Side-chain recognition between a minibinder and a TF-B3 domain-containing protein

The starting design is a 72-residue minibinder that lays a helix and a strand against a TF-B3 domain-containing protein from Brassicaceae.

Target sequence: MIHRSLTDSDLCYGGPLNLPKRDFESYILPEMENVMVQNLGSSNGVEVKIHILEEGYEADDYTITLIKKTSYKFIAGWSNIAKAKGYITGDEIGLLWDKIAEKFFLRLIK

Starting design: LRLSTESIEVSPDGTSLTLVGRVELERGTVILTVNLPNISSDPERNYNRAMDVLVDEFDEVRRREAERRAAQ

This is the structural model for those sequences.
Amino acid sequence: MIHRSLTDSDLCYGGPLNLPKRDFESYILPEMENVMVQNLGSSNGVEVKIHILEEGYEADDYTITLIKKTSYKFIAGWSNIAKAKGYITGDEIGLLWDKIAEKFFLRLIK
Amino acid sequence: LRLSTESIEVSPDGTSLTLVGRVELERGTVILTVNLPNISSDPERNYNRAMDVLVDEFDEVRRREAERRAAQ
Repeated sequence: MIHRSLTDSDLCYGGPLNLPKRDFESYILPEMENVMVQNLGSSNGVEVKIHILEEGYEADDYTITLIKKTSYKFIAGWSNIAKAKGYITGDEIGLLWDKIAEKFFLRLIK
Repeated sequence: LRLSTESIEVSPDGTSLTLVGRVELERGTVILTVNLPNISSDPERNYNRAMDVLVDEFDEVRRREAERRAAQ
């Protein structure tokens, strides 16, 4: 599971969430299908599902775009999640990629 | 600490599920087992519910590990 403390730039309207390259490559890439890993470098990235644990197990997943540039980023959809959940600077999140469900799980760390 | 899911199994009668997770520690591996009774007919909802429990158990492992390291 990757942990991030959110910064002002992570919460900018329409902005991405950067994922640390070392953590992503250590914790997430080994659990991803090779085709998905190849598509991360494409110009459009890959659409993935993310389940927000605080919304409860009945909540629908969000769709978000994951892309590899110099580092890994959530783009297209991240700022909507952060706004909907009311995340603020200094909040800490945990992020898990799950190979069985083939989606991300996100929680706020208290 | 690294958490990964290892397996999921629904009981033969379809009423429960078992989710097995794996935590890699410097000292070795911890296996976390989640047993959920009274599951619904919706596999995704059941899995989300099991994962919520698994992540809570992982957070407890993280906290205990941090306390142990701070005491050394």

All structures and binding outcomes described here are computed predictions, not measurements.

Along the binder's helix, Tyr47 and Met51 rest against target Asp98 and Phe105, Asn48 hydrogen-bonds to target Lys103, and Val55 meets target Met1, Leu53 and Arg107. Salt bridges join binder Glu44 to target Lys103, binder Arg45 to target Glu58, and binder Asp56 and Asp59 to target Arg107. On the binder's strand, Arg2 reaches target Tyr27 and Glu31, while Thr5 lies along target Asp98, Lys99 and Ile100. Each trial modifies the working design, the best so far, and is compared with it.

Trial 1. Following R2H+D52L, the binder is predicted to bind the target more strongly. Binder His2 stays against target Tyr27 but gives up the arginine's salt bridge to Glu31. Binder Leu52 settles against target Leu53 and Glu55, whereas the aspartate only grazed Leu53. Replacing a carboxylate beside nonpolar and acidic neighbours plausibly helps, although neither mutation is tested alone. Both are carried forward.

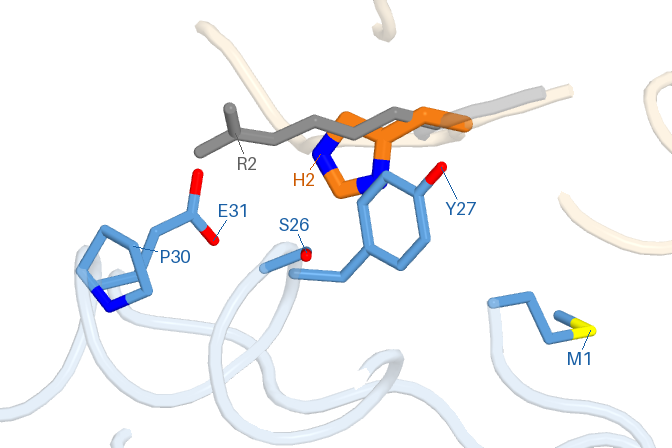
R2H beside target Tyr27 and Glu31, with the old side chain gray, the new one orange and target residues blue. Throughout, dashed lines are the polar contacts of just the one model drawn; a bond that most other predictions lack is treated as absent in the text.

Trial 2. The modelled interaction of the L3K+M51E variant loses much strength against the working design. The variant cannot be placed reliably, so its contacts are unknown. Before mutation, binder Met51 lies against target Leu53, Leu96, Asp98 and Phe105, and binder Leu3 skims target Met1 and Leu96. Charges probably suit this largely nonpolar surface poorly, and the pair is dropped.

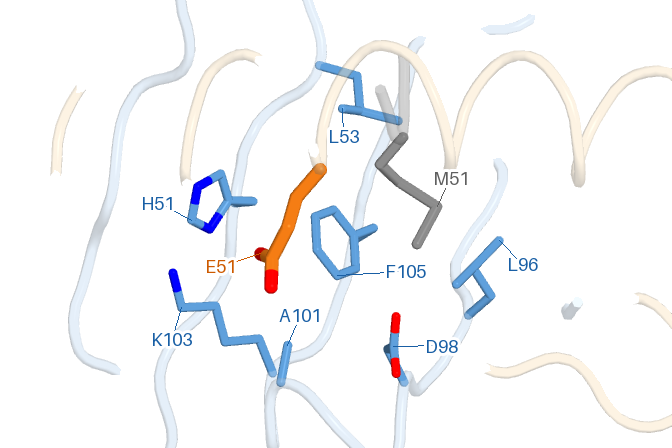
M51E among target Leu53, Leu96, Asp98 and Phe105.

Trial 3. If R45Y were made, binding would be expected to suffer. Binder Arg45 forms a salt bridge with target Glu58, while the tyrosine leans on target Tyr57 instead. The aromatic contact apparently fails to repay the lost charge pairing on this acidic loop, so arginine stays.

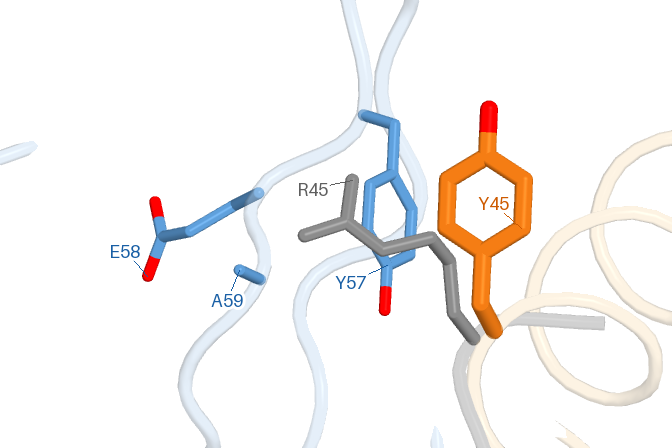
R45Y beside target Tyr57, Glu58 and Ala59.

Trial 4. Following M51F+V55F, predicted binding is far weaker. Binder Phe51 keeps target Asp98 and Phe105 but loses Leu53 and Leu96, while binder Phe55 adds target Leu96 to the valine's partners. The hydrogen bond from binder Tyr47 to target Asp98 disappears, as does the salt bridge of binder Arg45. The rigid rings may shift the seating of the helix, and neither is kept.

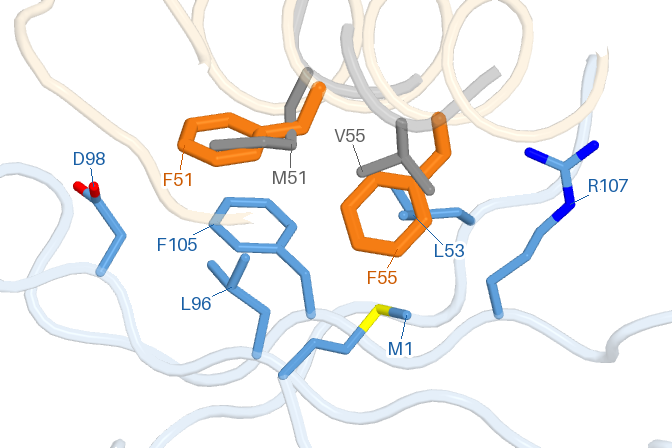
M51F+V55F with target Met1, Leu53, Leu96 and Phe105.

Trial 5. The H2L+R62S variant makes a weaker computed interaction than the working design. Binder Leu2 still meets target Tyr27, but binder Ser62 loses the arginine's hydrogen bond and packing with target His3. Binder Asn48 also lets go of target Glu58. The cost cannot be assigned to either mutation, and both are set aside.

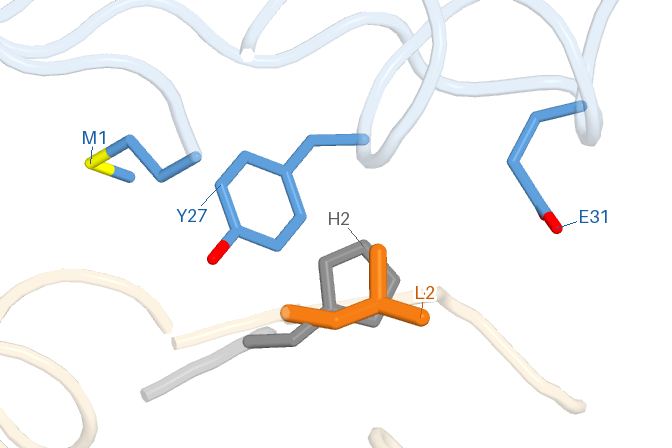
H2L beside target Met1, Tyr27 and Glu31.

Trial 6. If N48Y+L52Y were made, predicted binding would be severely compromised. Binder Tyr48 retains the hydrogen bond to target Lys103 and reaches Phe105, but lacks the asparagine's bond to the Glu58 backbone. Binder Tyr52 adds target Glu54 to the leucine's contacts. The larger rings may fit poorly despite their new neighbours, and the working design stands.

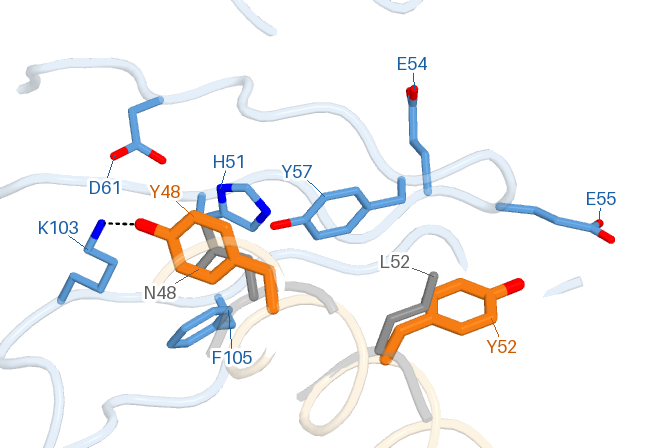
N48Y+L52Y with target His51, Glu54, Glu55, Lys103 and Phe105.

Trial 7. Following L1S, the binder is predicted to bind more strongly. Binder Leu1 only brushes target Met1, and the serine lightly touches Met1 and Tyr27, so these contacts do not explain the gain. A small polar residue may simply suit the chain end better. Ser1 joins the working design.

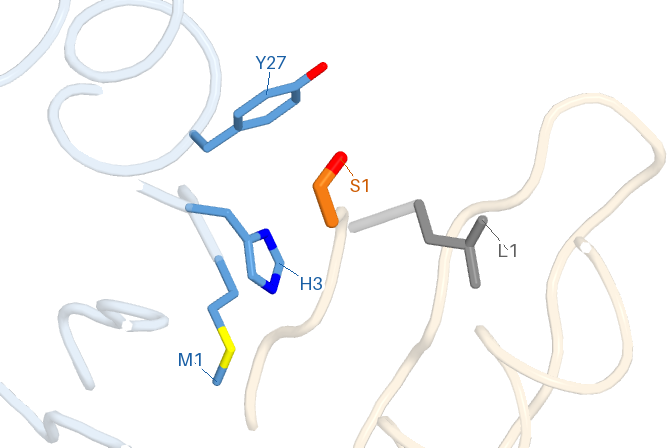
L1S near target Met1, His3 and Tyr27.

Trial 8. The modelled interaction of the R62E variant keeps about the strength of the working design. Binder Arg62 lies against target His3 and hydrogen-bonds to it, whereas the glutamate finds no lasting partner. Tolerance of this charge reversal suggests that the contact contributes little. The mutation is not adopted in this trial.

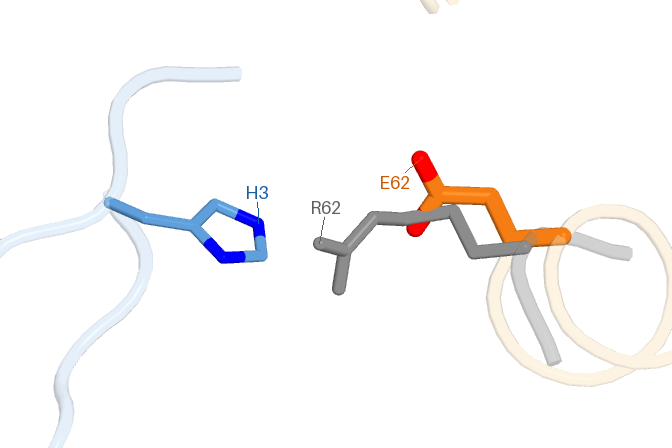
R62E beside target His3.

Trial 9. If R62K were made, binding would be expected to remain much the same. Binder Lys62 preserves the positive charge and the hydrogen bond to target His3, without the arginine's packing. As lysine and glutamate fare alike, charge here seems unimportant. The working design is unchanged.

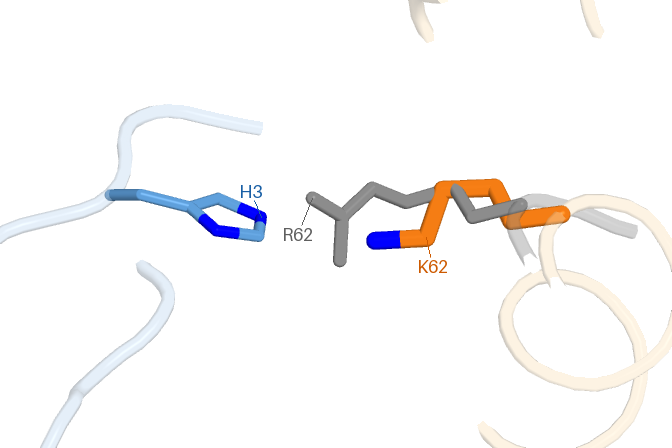
R62K beside target His3.

Trial 10. Following S7Q+N48Y, computed binding is much weaker. Binder position 7 only skims target Ile100, as either serine or glutamine. Binder Tyr48 again gains target Phe105 and forfeits the hydrogen bond to the Glu58 backbone. The parallel with trial 6 points to N48Y as the likelier cause, though it is never tested alone. Both mutations are discarded.

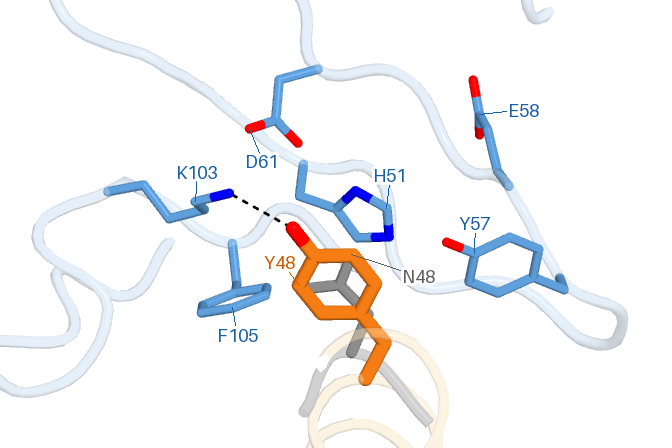
N48Y among target His51, Glu58, Lys103 and Phe105.

Trial 11. The predicted interaction of the V55A variant loses strength against the working design. Binder Val55 touches target Met1, Leu53 and Arg107, but alanine reaches only Arg107. The branched side chain probably fills a nonpolar space that a methyl group leaves partly empty. Valine is retained.

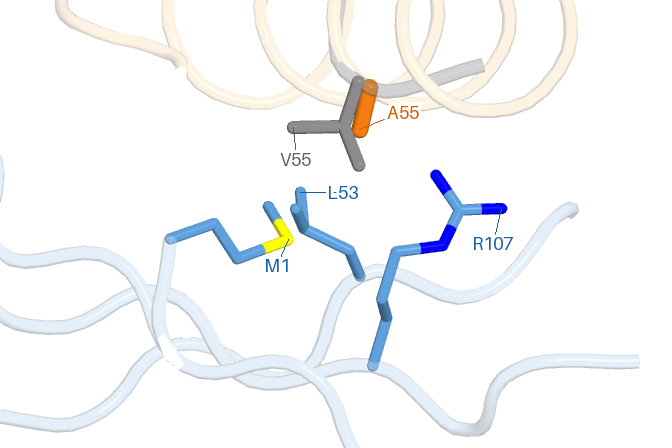
V55A with target Met1, Leu53 and Arg107.

Trial 12. If S1W+R62W were made, modelled binding would fall sharply. Binder Trp1, like the serine, makes only glancing contact with target Met1 and Tyr27. Binder Trp62 loses the hydrogen bond to target His3 and scarcely reaches that residue. Since trial 8 loses the same bond without penalty, the contacts leave so large a drop unexplained. Neither tryptophan is kept.

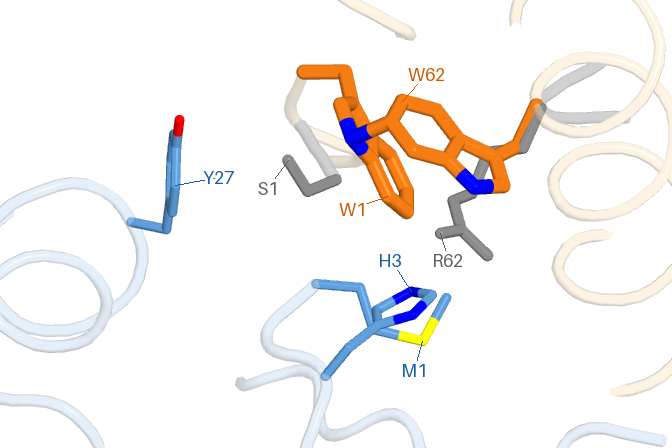
S1W+R62W near target Met1, His3 and Tyr27.

Trial 13. Following D59L+R62E, the binder is predicted to hold the target more strongly. Binder Leu59 trades a salt bridge with target Arg107 for nonpolar contact with Ile109, while binder Asp56 still pairs with that arginine. Binder Glu62 hydrogen-bonds to target His3, and binder His2 gains a hydrogen bond to target Glu31. Because R62E alone is neutral, D59L probably drives the gain, perhaps by burying hydrophobic surface. Both enter the working design.

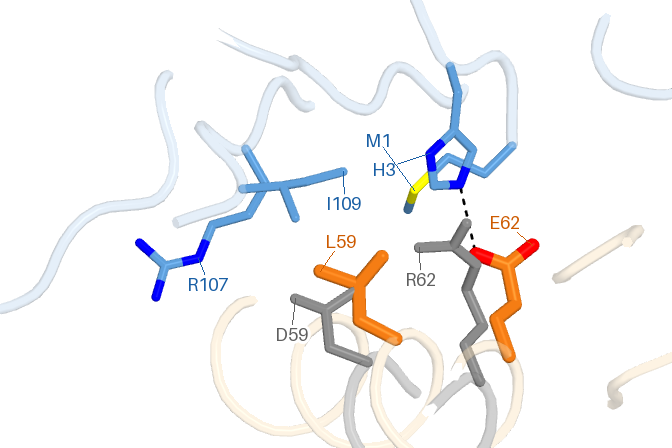
D59L+R62E with target His3, Arg107 and Ile109.

Trial 14. The computed interaction of the L59P variant is weaker than that of the working design. Binder Pro59 loses the leucine's contact with target Ile109 and finds no stable replacement. Proline also lacks the amide hydrogen that a helix uses for backbone bonding, so local distortion may add to the cost. Leucine stays.

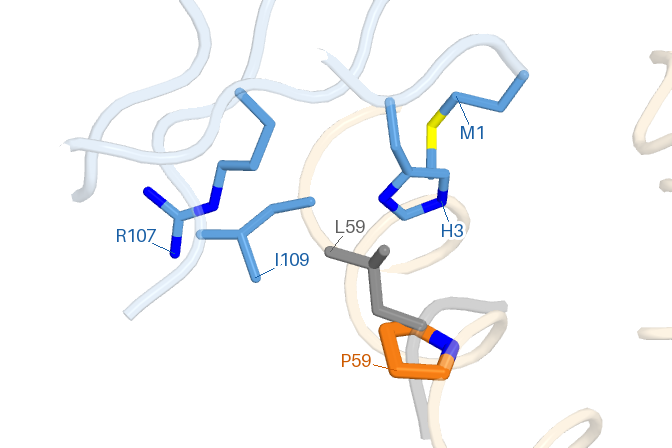
L59P near target Arg107 and Ile109.

Trial 15. If Y47I+D56W were made, predicted binding would be greatly impaired. Binder Tyr47 hydrogen-bonds to target Asp98 and nestles among Ile100, Ala101 and Phe105, whereas isoleucine merely grazes Ala101 and Phe105. Binder Trp56 gives up the salt bridge to target Arg107 without a lasting contact in return. Either loss could matter, and the pair is rejected.

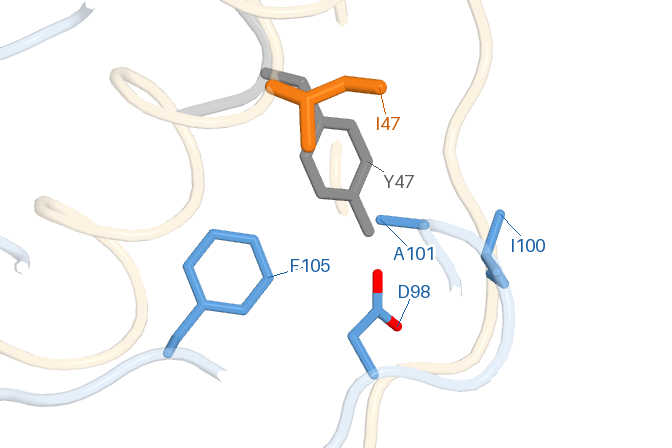
Y47I among target Asp98, Ile100, Ala101 and Phe105.

Trial 16. Following S4W+N48H, modelled binding is weaker. Binder Trp4 lies against target Tyr27 and Glu31, where serine made little contact, but binder His2 loses its hold on that glutamate. Binder His48 exchanges hydrogen bonds with target Lys103 and the Glu58 backbone for bonds with target His51 and the Glu54 and Gly56 backbones. The new contacts seem not to compensate for those displaced, and neither mutation is retained.

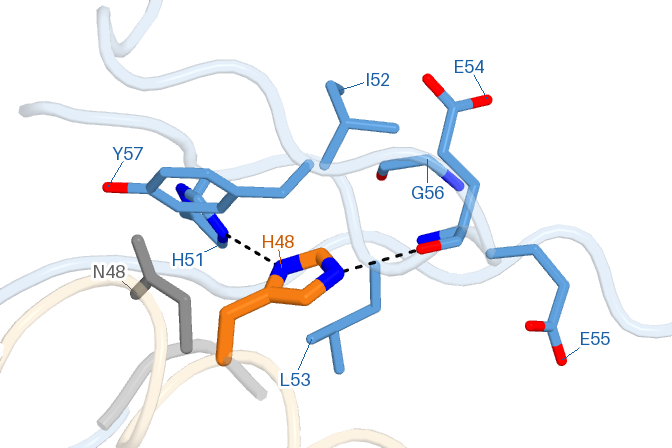
N48H beside target His51, Leu53, Glu54, Gly56 and Tyr57.

Trial 17. The predicted interaction of the E44N+L52W variant falls far below that of the working design. No dependable bound arrangement emerges. The mutations remove the charge that pairs binder Glu44 with target Lys103 and enlarge binder Leu52, which fits against target Leu53, Glu54, Glu55 and Arg107. Crowding by tryptophan is plausible but unproven, and both are dropped.

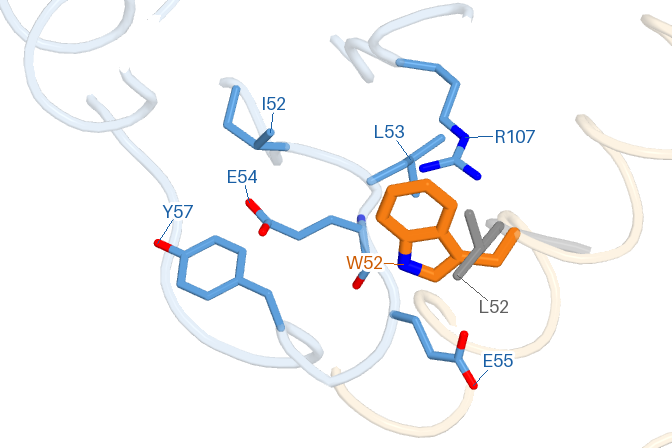
L52W laid onto the earlier design's pose, with target Leu53, Glu54, Glu55 and Arg107.

Trial 18. If R27E+Y47R were made, binding would be expected to weaken. Binder position 27 has no persistent target contact in either form. Binder Arg47 keeps only target Ala101, losing the tyrosine's hydrogen bond to Asp98 and its contacts with Ile100 and Phe105. No salt bridge replaces them, which makes Y47R the more likely source of the loss. The working design stands.

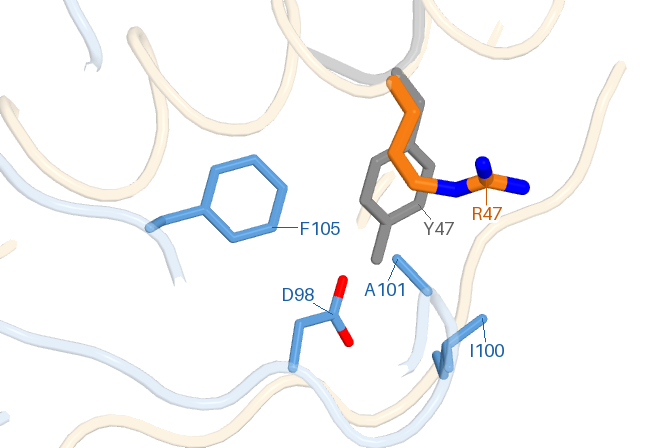
Y47R among target Asp98, Ile100, Ala101 and Phe105.

Trial 19. Following E6D+E44D, the binder is predicted to bind about as strongly as before. Binder position 6 remains at the fringe of target Ile100. The shorter binder Asp44 loses the salt bridge to target Lys103 but also withdraws from the like charge of target Asp61, and these effects may cancel. The mutations are not carried forward.

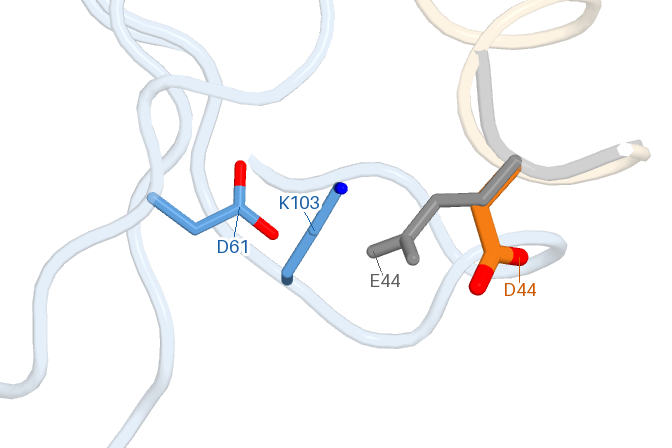
E44D near target Asp61 and Lys103.

The best design overall is that of trial 13, which carries L1S+R2H+D52L+D59L+R62E. It is predicted to bind far better than the starting design, and its interface is modelled with confidence.

Final design: SHLSTESIEVSPDGTSLTLVGRVELERGTVILTVNLPNISSDPERNYNRAMLVLVDEFLEVERREAERRAAQ

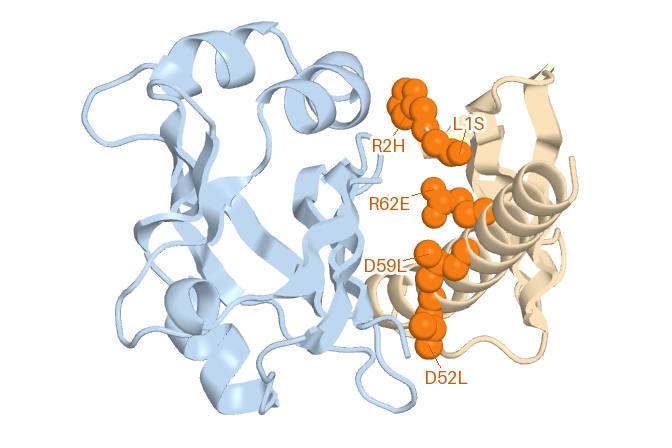
The whole final complex, with the target pale blue, the binder pale orange and side chains that differ from the start as orange spheres.

The predictions favor a binder helix that presents medium-sized nonpolar side chains to this target. Binder Met51, Leu52 and Val55 gather around target Leu53, and binder Leu59 extends the nonpolar face to target Ile109. Beside this face, the favored polar groups have specific partners. Binder Tyr47 offers a ring to target Phe105 and a hydrogen bond to Asp98, while the compact amide of binder Asn48 links target Lys103 and the Glu58 backbone. Arginine at binder position 45 suits the target's acidic loop, and aspartate at position 56 complements target Arg107. Near the binder's amino terminus, serine is preferred to leucine at position 1, His2 meets target Tyr27 and Glu31, and Thr5 hydrogen-bonds to target Asp98. Binder position 62 accepts either charge.

On the binder, the predictions argue against tyrosine at 45, alanine at 55 and proline at 59. With less certainty, because the mutations come in pairs, they also discourage a charge at 51, replacement of Tyr47, tryptophans at 1 and 62, and aromatic rings at 48, 51, 52 or 55.